# Fitting a nanobody to a nucleotidyltransferase domain

A surface that mixes acidic, basic and greasy side chains poses an awkward chemical problem: a binder must cover the nonpolar parts without stripping water from charges it cannot pair. This site, on a nucleotidyltransferase domain-containing protein from Bdellovibrionales, offered such a mixture across helices, strands and loops.

Target sequence: MSEIRNILASVLDTKKRKSVSVFGSRATGKHRQYSDLDLWIESDPELTSRELQDLRERLEESDLPITVDVVTPATCLDAYRENILKTKMAWF

Starting nanobody (VHH): QVKLEESGGGLVQAGGSLRLSCAASGRTSGLYAMGWFRQTPGKERELVAAIRWSDGTTHYADSVKGRFTISRDNAKSTVYLQMNSLKPEDTAVYYCAAMWSPYTVDYWGPGTQVTVSS

Predicted starting complex, target first:
Amino acid sequence: MSEIRNILASVLDTKKRKSVSVFGSRATGKHRQYSDLDLWIESDPELTSRELQDLRERLEESDLPITVDVVTPATCLDAYRENILKTKMAWF
Amino acid sequence: QVKLEESGGGLVQAGGSLRLSCAASGRTSGLYAMGWFRQTPGKERELVAAIRWSDGTTHYADSVKGRFTISRDNAKSTVYLQMNSLKPEDTAVYYCAAMWSPYTVDYWGPGTQVTVSS
């Protein structure tokens, strides 16, 4: 968890009005220990495609025992948006 | 960066067939799925078919099951959509999509028009 926070802090370093929220089973408290971590990330300016790809690569390379799904307003499929916004919980 | 290039759209008579192709270029490490969405004016893009990159598992919208087949060539990072028994309601702009999670489309193709005349 602290490794994930360090990666996010580095990638979001130059962004303003940034927030990282958890959604899915970890937000509702119904998760198992090694369930996926689903993150909703907002920032100003928003992460570019390049920045988002770099973030995903760093998360993949970090040898985490879980999959980290990164979702932004720009990439989110419309079908999931309303539910994510209703159930997300601020992480930092 | 990833760039998606689509081909194969056009005009076809009802009952006919078309085959769409989409090639991904650039770094595809971590790719979750590729697939096709379609959109008619005034409506949101809807999933048509997707193929999971890790194991080739496919998913189809109910409206196209049995008529459309998605396939892939992993070596070329290319996805194909074979569209058979086309109906006028299949008329739409078809967009190739590359997904890095089940919740996102991270890259879209420019779209290709498919028009099915009665």

Residues are numbered sequentially along each chain, not by an antibody scheme. All structures and effects described here were computed, and none was measured. Each round altered the best design so far, the parent.

The starting binder worked mainly through CDR3, whose Tyr103 lay against the target's Phe23, Asp38, Asp69, Val71 and Tyr80. Binder Arg27 in CDR1 paired with target Glu57, and framework Phe37 rested on target Leu77.

## Round 1: W100L

The binder's Trp100, in CDR3, lay against the target's helical Gln53 and Arg56. Here W100L sharply lowered predicted binding. No reliable binding mode emerged, and the parent stayed. A flat aromatic ring can stack against arginine, which leucine probably could not imitate.

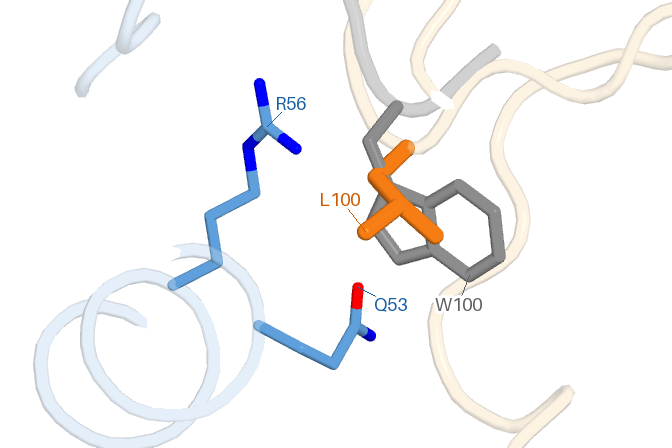
W100L laid onto the parent's pose near Gln53 and Arg56, with the old side chain gray, the new one orange and target residues blue. Here and below, any dashes link polar atoms that lie close in one sampled model; some don't hold up in repeat predictions, and the text doesn't count them.

## Round 2: Y107F

Tyr107, at the end of CDR3, rested on target Ser49. With Y107F, the binder was predicted to grip about the same. Phenylalanine kept that contact, suggesting the hydroxyl contributed little. The parent was retained.

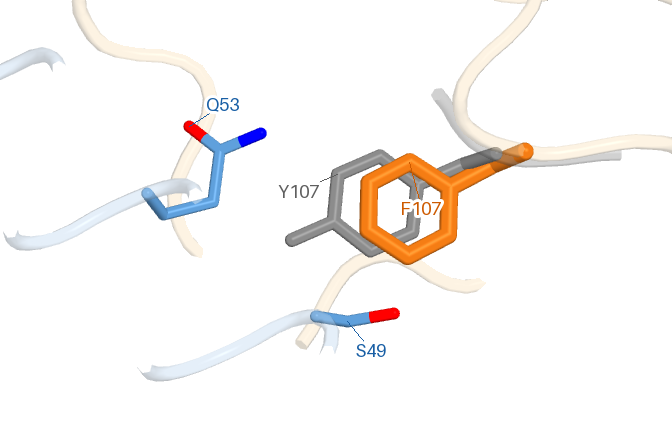
Y107F beside target Ser49 and Gln53.

## Round 3: S29R, D106Y, Y107R

Binder Ser29 in CDR1 grazed target Gln53, Asp106 in CDR3 formed a salt bridge with target Arg56, and Tyr107 met Ser49. The combined change badly hurt predicted binding. The variant had no dependable placement and was dropped. Removing an acid and adding arginines near the target's Arg56 may have been costly, but the substitutions could not be separated.

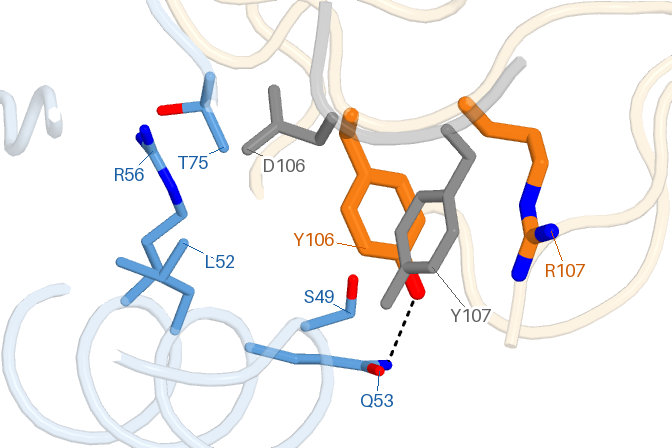
D106Y and Y107R with target Ser49, Leu52, Gln53, Arg56 and Thr75.

## Round 4: G30S, W100F, T104Q

Gly30 in CDR1 had no consistent partner; Trp100 covered target Gln53 and Arg56, and Thr104 sat against target Val71 and Thr75. Here the substitutions lowered computed binding steeply. With no trustworthy complex to inspect, none could be singled out, and the parent stood.

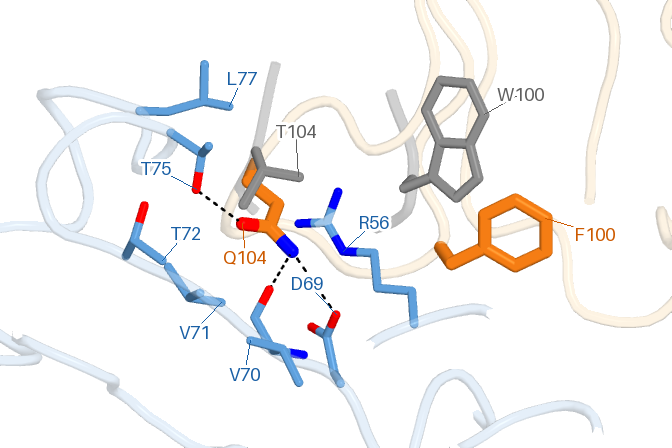
T104Q and W100F near target Arg56, Asp69, Val71 and Thr75.

## Round 5: G30S, T104Q

This round changed the free Gly30 and the Thr104 that met target Val71 and Thr75, leaving Trp100 alone. With this pair, the binder was predicted to grip far worse. Again it found no settled pose and was discarded, so the previous loss had not required W100F. Glutamine may have been too long for threonine's place, or serine may have restricted CDR1.

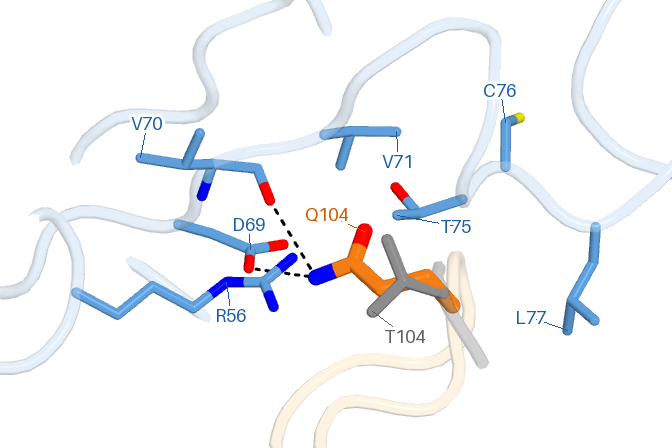
T104Q among target Val70, Val71, Thr75 and their neighbors.

## Round 6: Y107L

Leucine replaced the binder ring that lay on target Ser49. The Y107L change was essentially neutral for predicted binding. Leu107 only brushed Ser49 and Gln53, while binder Asp106 packed against Arg56 and Trp100 lost Gln53. An aromatic ring seemed dispensable at 107, and the parent was kept.

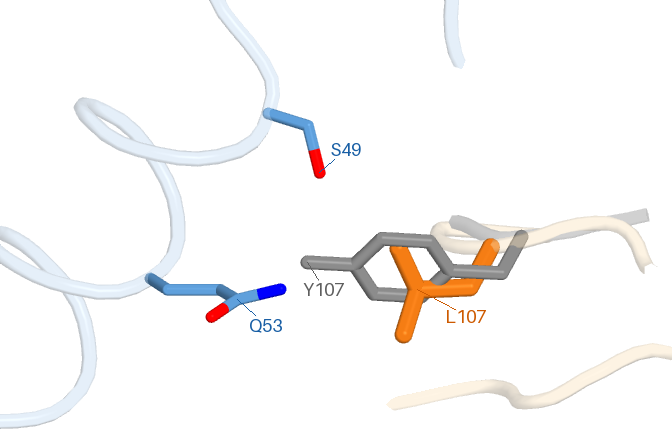
Y107L next to target Ser49 and Gln53.

## Round 7: D106I

Binder Asp106 supplied the salt bridge to target Arg56. Here D106I lowered predicted binding. Isoleucine packed against target Ser49 and Leu52, with a backbone hydrogen bond to Ser49, and the backbones of binder Gly30 and Trp100 bonded to Arg56. However, Ser101 lost target Asp69 and Tyr103 lost its packing on Asp38. The new contacts apparently could not repay the missing charge pair, so aspartate stayed.

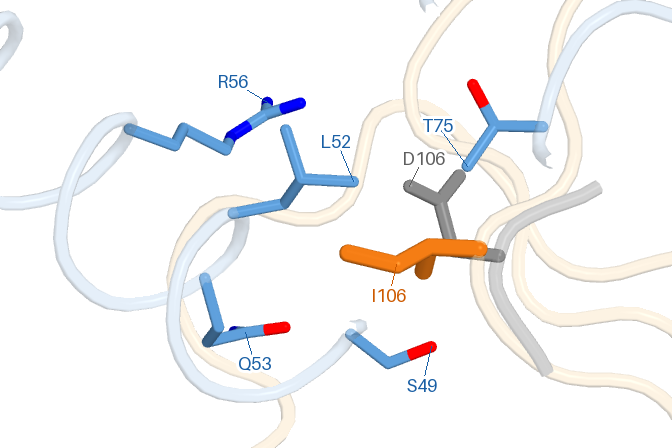
D106I with target Ser49, Leu52, Gln53, Arg56 and Thr75.

## Round 8: P102I

Pro102 in CDR3 made only glancing contact with target Asp69, Leu77 and Tyr80. With P102I, the binder was predicted to grip better, and this became the parent. Ile102 and binder Tyr32 both reached target Tyr34, although Trp100 lost Gln53 and Tyr103 lost its packing and hydrogen bond with Asp38. Added packing could explain the gain, as could freeing the backbone from proline's ring.

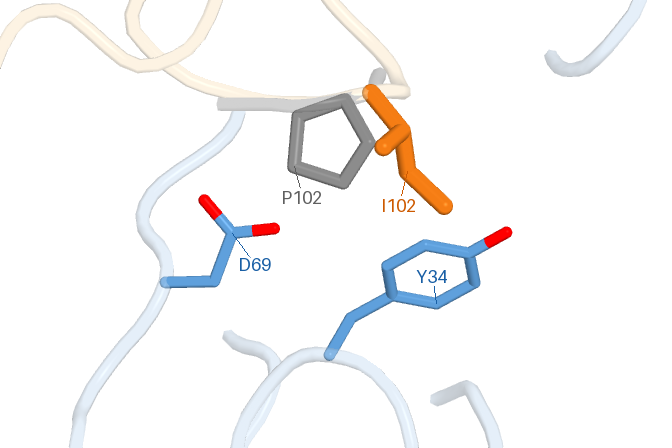
P102I near target Tyr34 and Asp69.

## Round 9: T28L, V105A

Thr28 in CDR1 had no lasting target contact. Val105 in CDR3 lay on target Leu77 and made a backbone-to-backbone hydrogen bond with Thr75. The double change helped predicted binding, and both substitutions were carried forward. Ala105 kept those interactions, binder Trp108 gained contact with Leu77, and Leu28 remained unengaged. A smaller side chain may have let the binder settle closer, though neither substitution was tested alone.

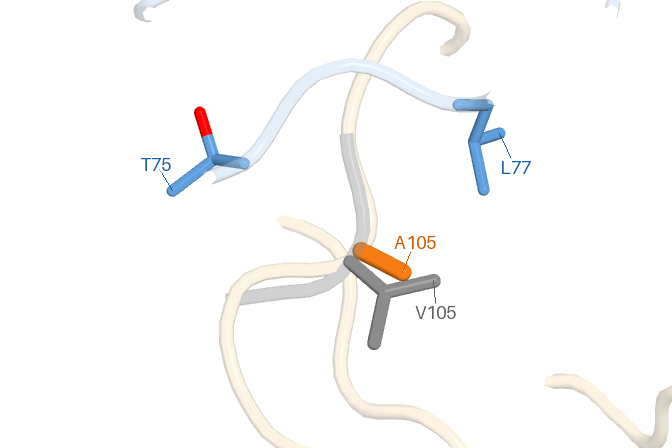
V105A beside target Thr75 and Leu77.

## Round 10: S101H, T104I, D106Y

Within CDR3, Ser101 touched target Asp69, Thr104 met Val71 and Thr75, and Asp106 paired with Arg56 while touching Thr75. Here the substitutions greatly lowered predicted binding. No credible pose remained, and the parent was kept. Each added bulk and one removed the salt bridge, so crowding and lost charge were both plausible causes.

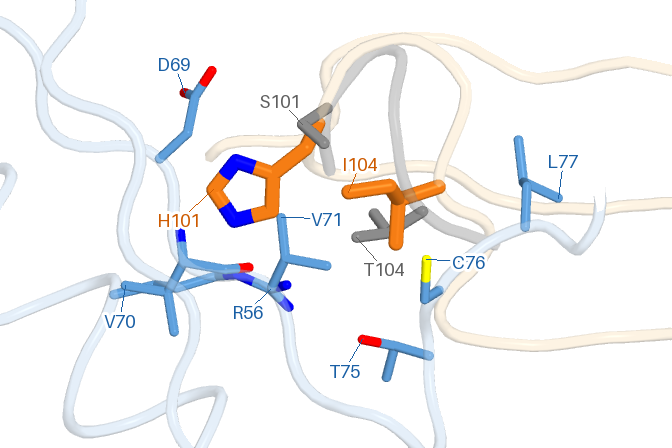
T104I and S101H laid onto the parent's pose near target Arg56, Asp69, Val71 and Thr75.

## Round 11: T57I, W100F, I102R

The binder's Thr57, in CDR2, had no regular partner. Trp100 lay on target Arg56, and Ile102 by now only skimmed target Leu77 and Tyr80. With these substitutions, the binder was predicted to grip better, making this the new parent.

Arg102 formed salt bridges with target Asp36, Asp38 and Asp69. Phe100 stayed on Arg56, Ile57 remained unengaged, and binder Ala105 and Trp108 lost Leu77. Arginine's long reach and broad positive tip suit clustered carboxylates, which made it the likeliest contributor, although it was not isolated.

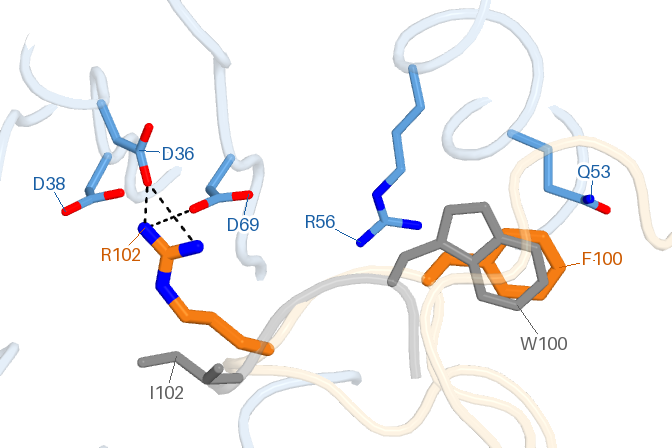
I102R and W100F with target Asp36, Asp38, Gln53, Arg56 and Asp69.

## Round 12: F100N, S101Q, R102S

Binder Phe100 covered target Arg56, Ser101 grazed Arg56, Asp69 and Val70, and Arg102 engaged the aspartate cluster. The triple change severely hurt predicted binding. It gave no convincing complex and was set aside. Losing the ring and the positive charge together was a likely cause, with glutamine's share unknown.

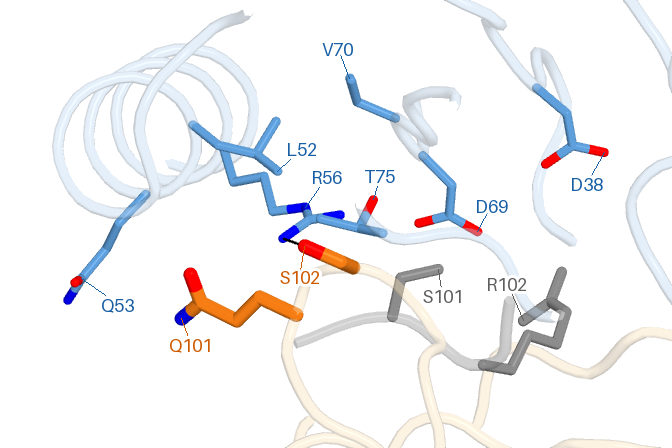
S101Q and R102S near target Asp38, Arg56, Asp69 and Val70.

## Round 13: R27S, F100D, Y107N

Binder Arg27 now formed salt bridges with target Asp54 and Glu57, and met Gln53 through packing and a backbone hydrogen bond. Phe100 lay on Arg56, while Tyr107 touched Ser49 and hydrogen-bonded to Gln53. Here the substitutions lowered computed binding drastically. The pose became uncertain, and the parent stayed. All had faced the same target helix, and an aspartate at 100 apparently could not offset the combined losses.

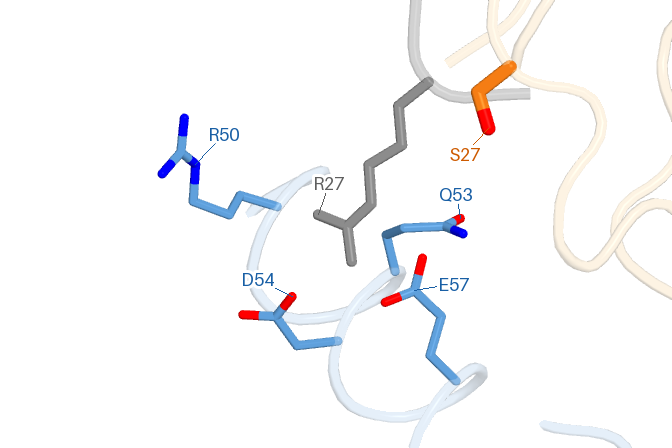
R27S facing target Arg50, Gln53, Asp54 and Glu57.

## Round 14: A105F

Binder Ala105 held target Thr75 through a hydrogen bond between backbones. With A105F, the binder was predicted to grip much worse. No reliable arrangement was found, and alanine was retained. Since both valine and alanine had allowed that bond, the ring probably took up too much room for the backbones to meet.

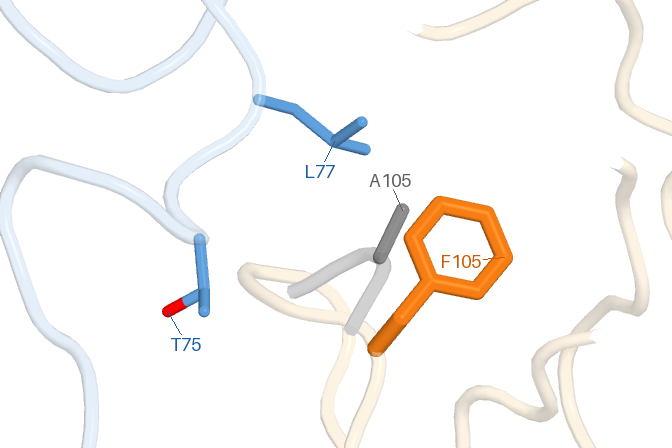
A105F beside target Thr75 and Leu77.

## Round 15: F100L, T104R

Binder Phe100 sat on target Arg56, and Thr104 against Val71 and Thr75. The paired change strongly hurt predicted binding. Lacking a well-defined pose, the variant was dropped. Leucine at 100 had already fared badly alone in an earlier parent, so this result could not establish arginine's effect at 104.

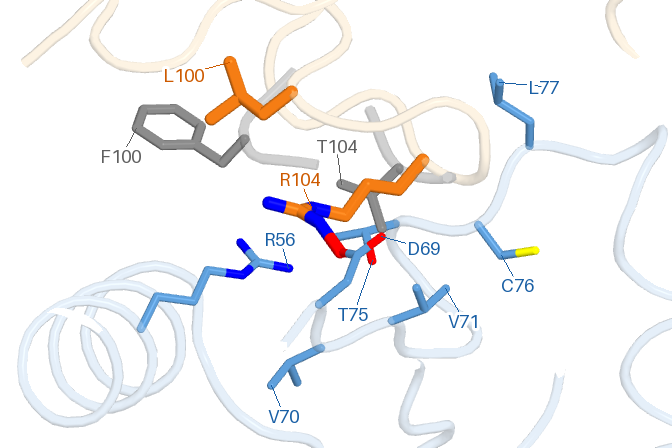
T104R and F100L near target Arg56, Val71 and Thr75.

## Round 16: D106N

Asparagine kept roughly the shape of binder Asp106, the partner of target Arg56, without its charge. Here D106N lowered predicted binding. Asn106 merely brushed Arg56 and Thr75. Binder Arg27 lost its Asp54 salt bridge and its backbone bond to Gln53, while binder Gln1 gained a backbone bond to Gln53. Together with D106I, this suggested that the charge itself mattered, and aspartate remained.

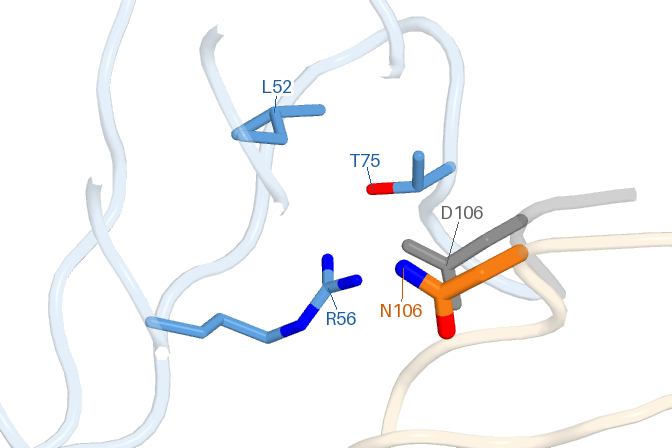
D106N with target Leu52, Arg56 and Thr75.

## Round 17: Y107W

Binder Tyr107 lay against target Ser49 and Gln53, hydrogen-bonding to the latter. With Y107W, the binder was predicted to grip about the same. Tryptophan covered Ser49 and Arg50 instead, the backbone of binder Asp106 bonded to Ser49, and framework Glu44 lost contact with target Asp78. The exchanges seemed to balance, and tyrosine was kept.

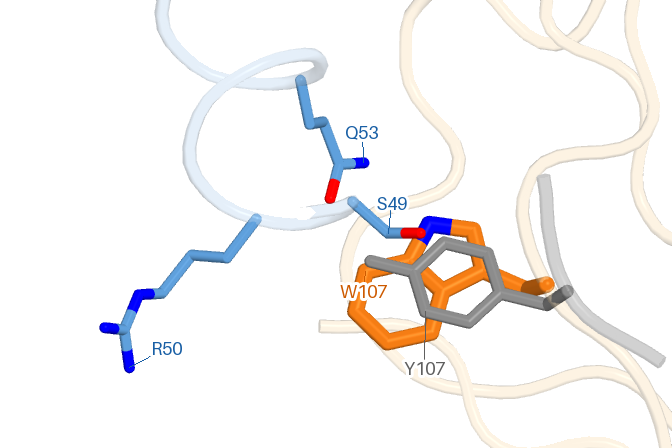
Y107W near target Ser49, Arg50 and Gln53.

## The final design and what the target wants

The best design came from round 11 and differed from the start by T28L, T57I, W100F, P102R and V105A. Its interface was modelled with confidence, and its predicted binding was far better than the starting nanobody's.

Final sequence: QVKLEESGGGLVQAGGSLRLSCAASGRLSGLYAMGWFRQTPGKERELVAAIRWSDGITHYADSVKGRFTISRDNAKSTVYLQMNSLKPEDTAVYYCAAMFSRYTADYWGPGTQVTVSS

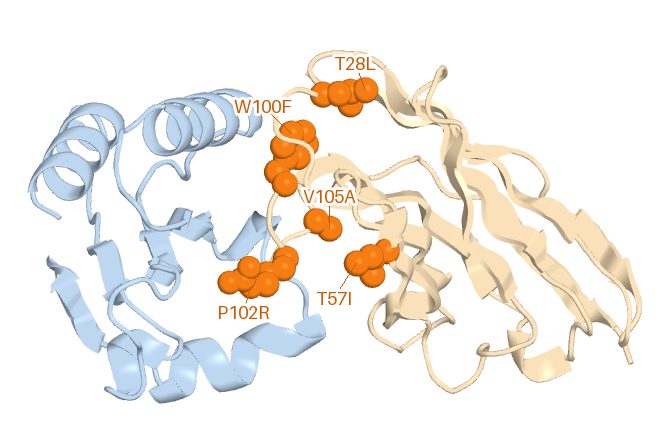
The final complex, with the target pale blue, the binder pale orange and side chains that differ from the start as orange spheres.

The predictions favored matching the target's charges locally: arginine at binder position 102 for Asp36, Asp38 and Asp69, aspartate at 106 for Arg56, and arginine at 27 for Asp54 and Glu57. Of these, only the charge at 106 was tested in isolation. Target Arg56 also appeared to want an aromatic neighbor, tryptophan or phenylalanine, at 100.

The favored designs kept Tyr103, which was never varied, spread across the target from Phe23 to Tyr80, with its backbone bonded to Leu77. Beside it they kept Thr104 against Val71 and Thr75, and a small residue at 105 bonding to the Thr75 backbone. Position 107 tolerated phenylalanine, leucine and tryptophan, while Leu28 and Ile57 had no evident role at the interface.

The predictions argued against leucine at 100, a bulky ring at 105 and a neutral residue at 106. Enlarging 101 or 104 also looked risky, although those positions were only ever changed alongside others.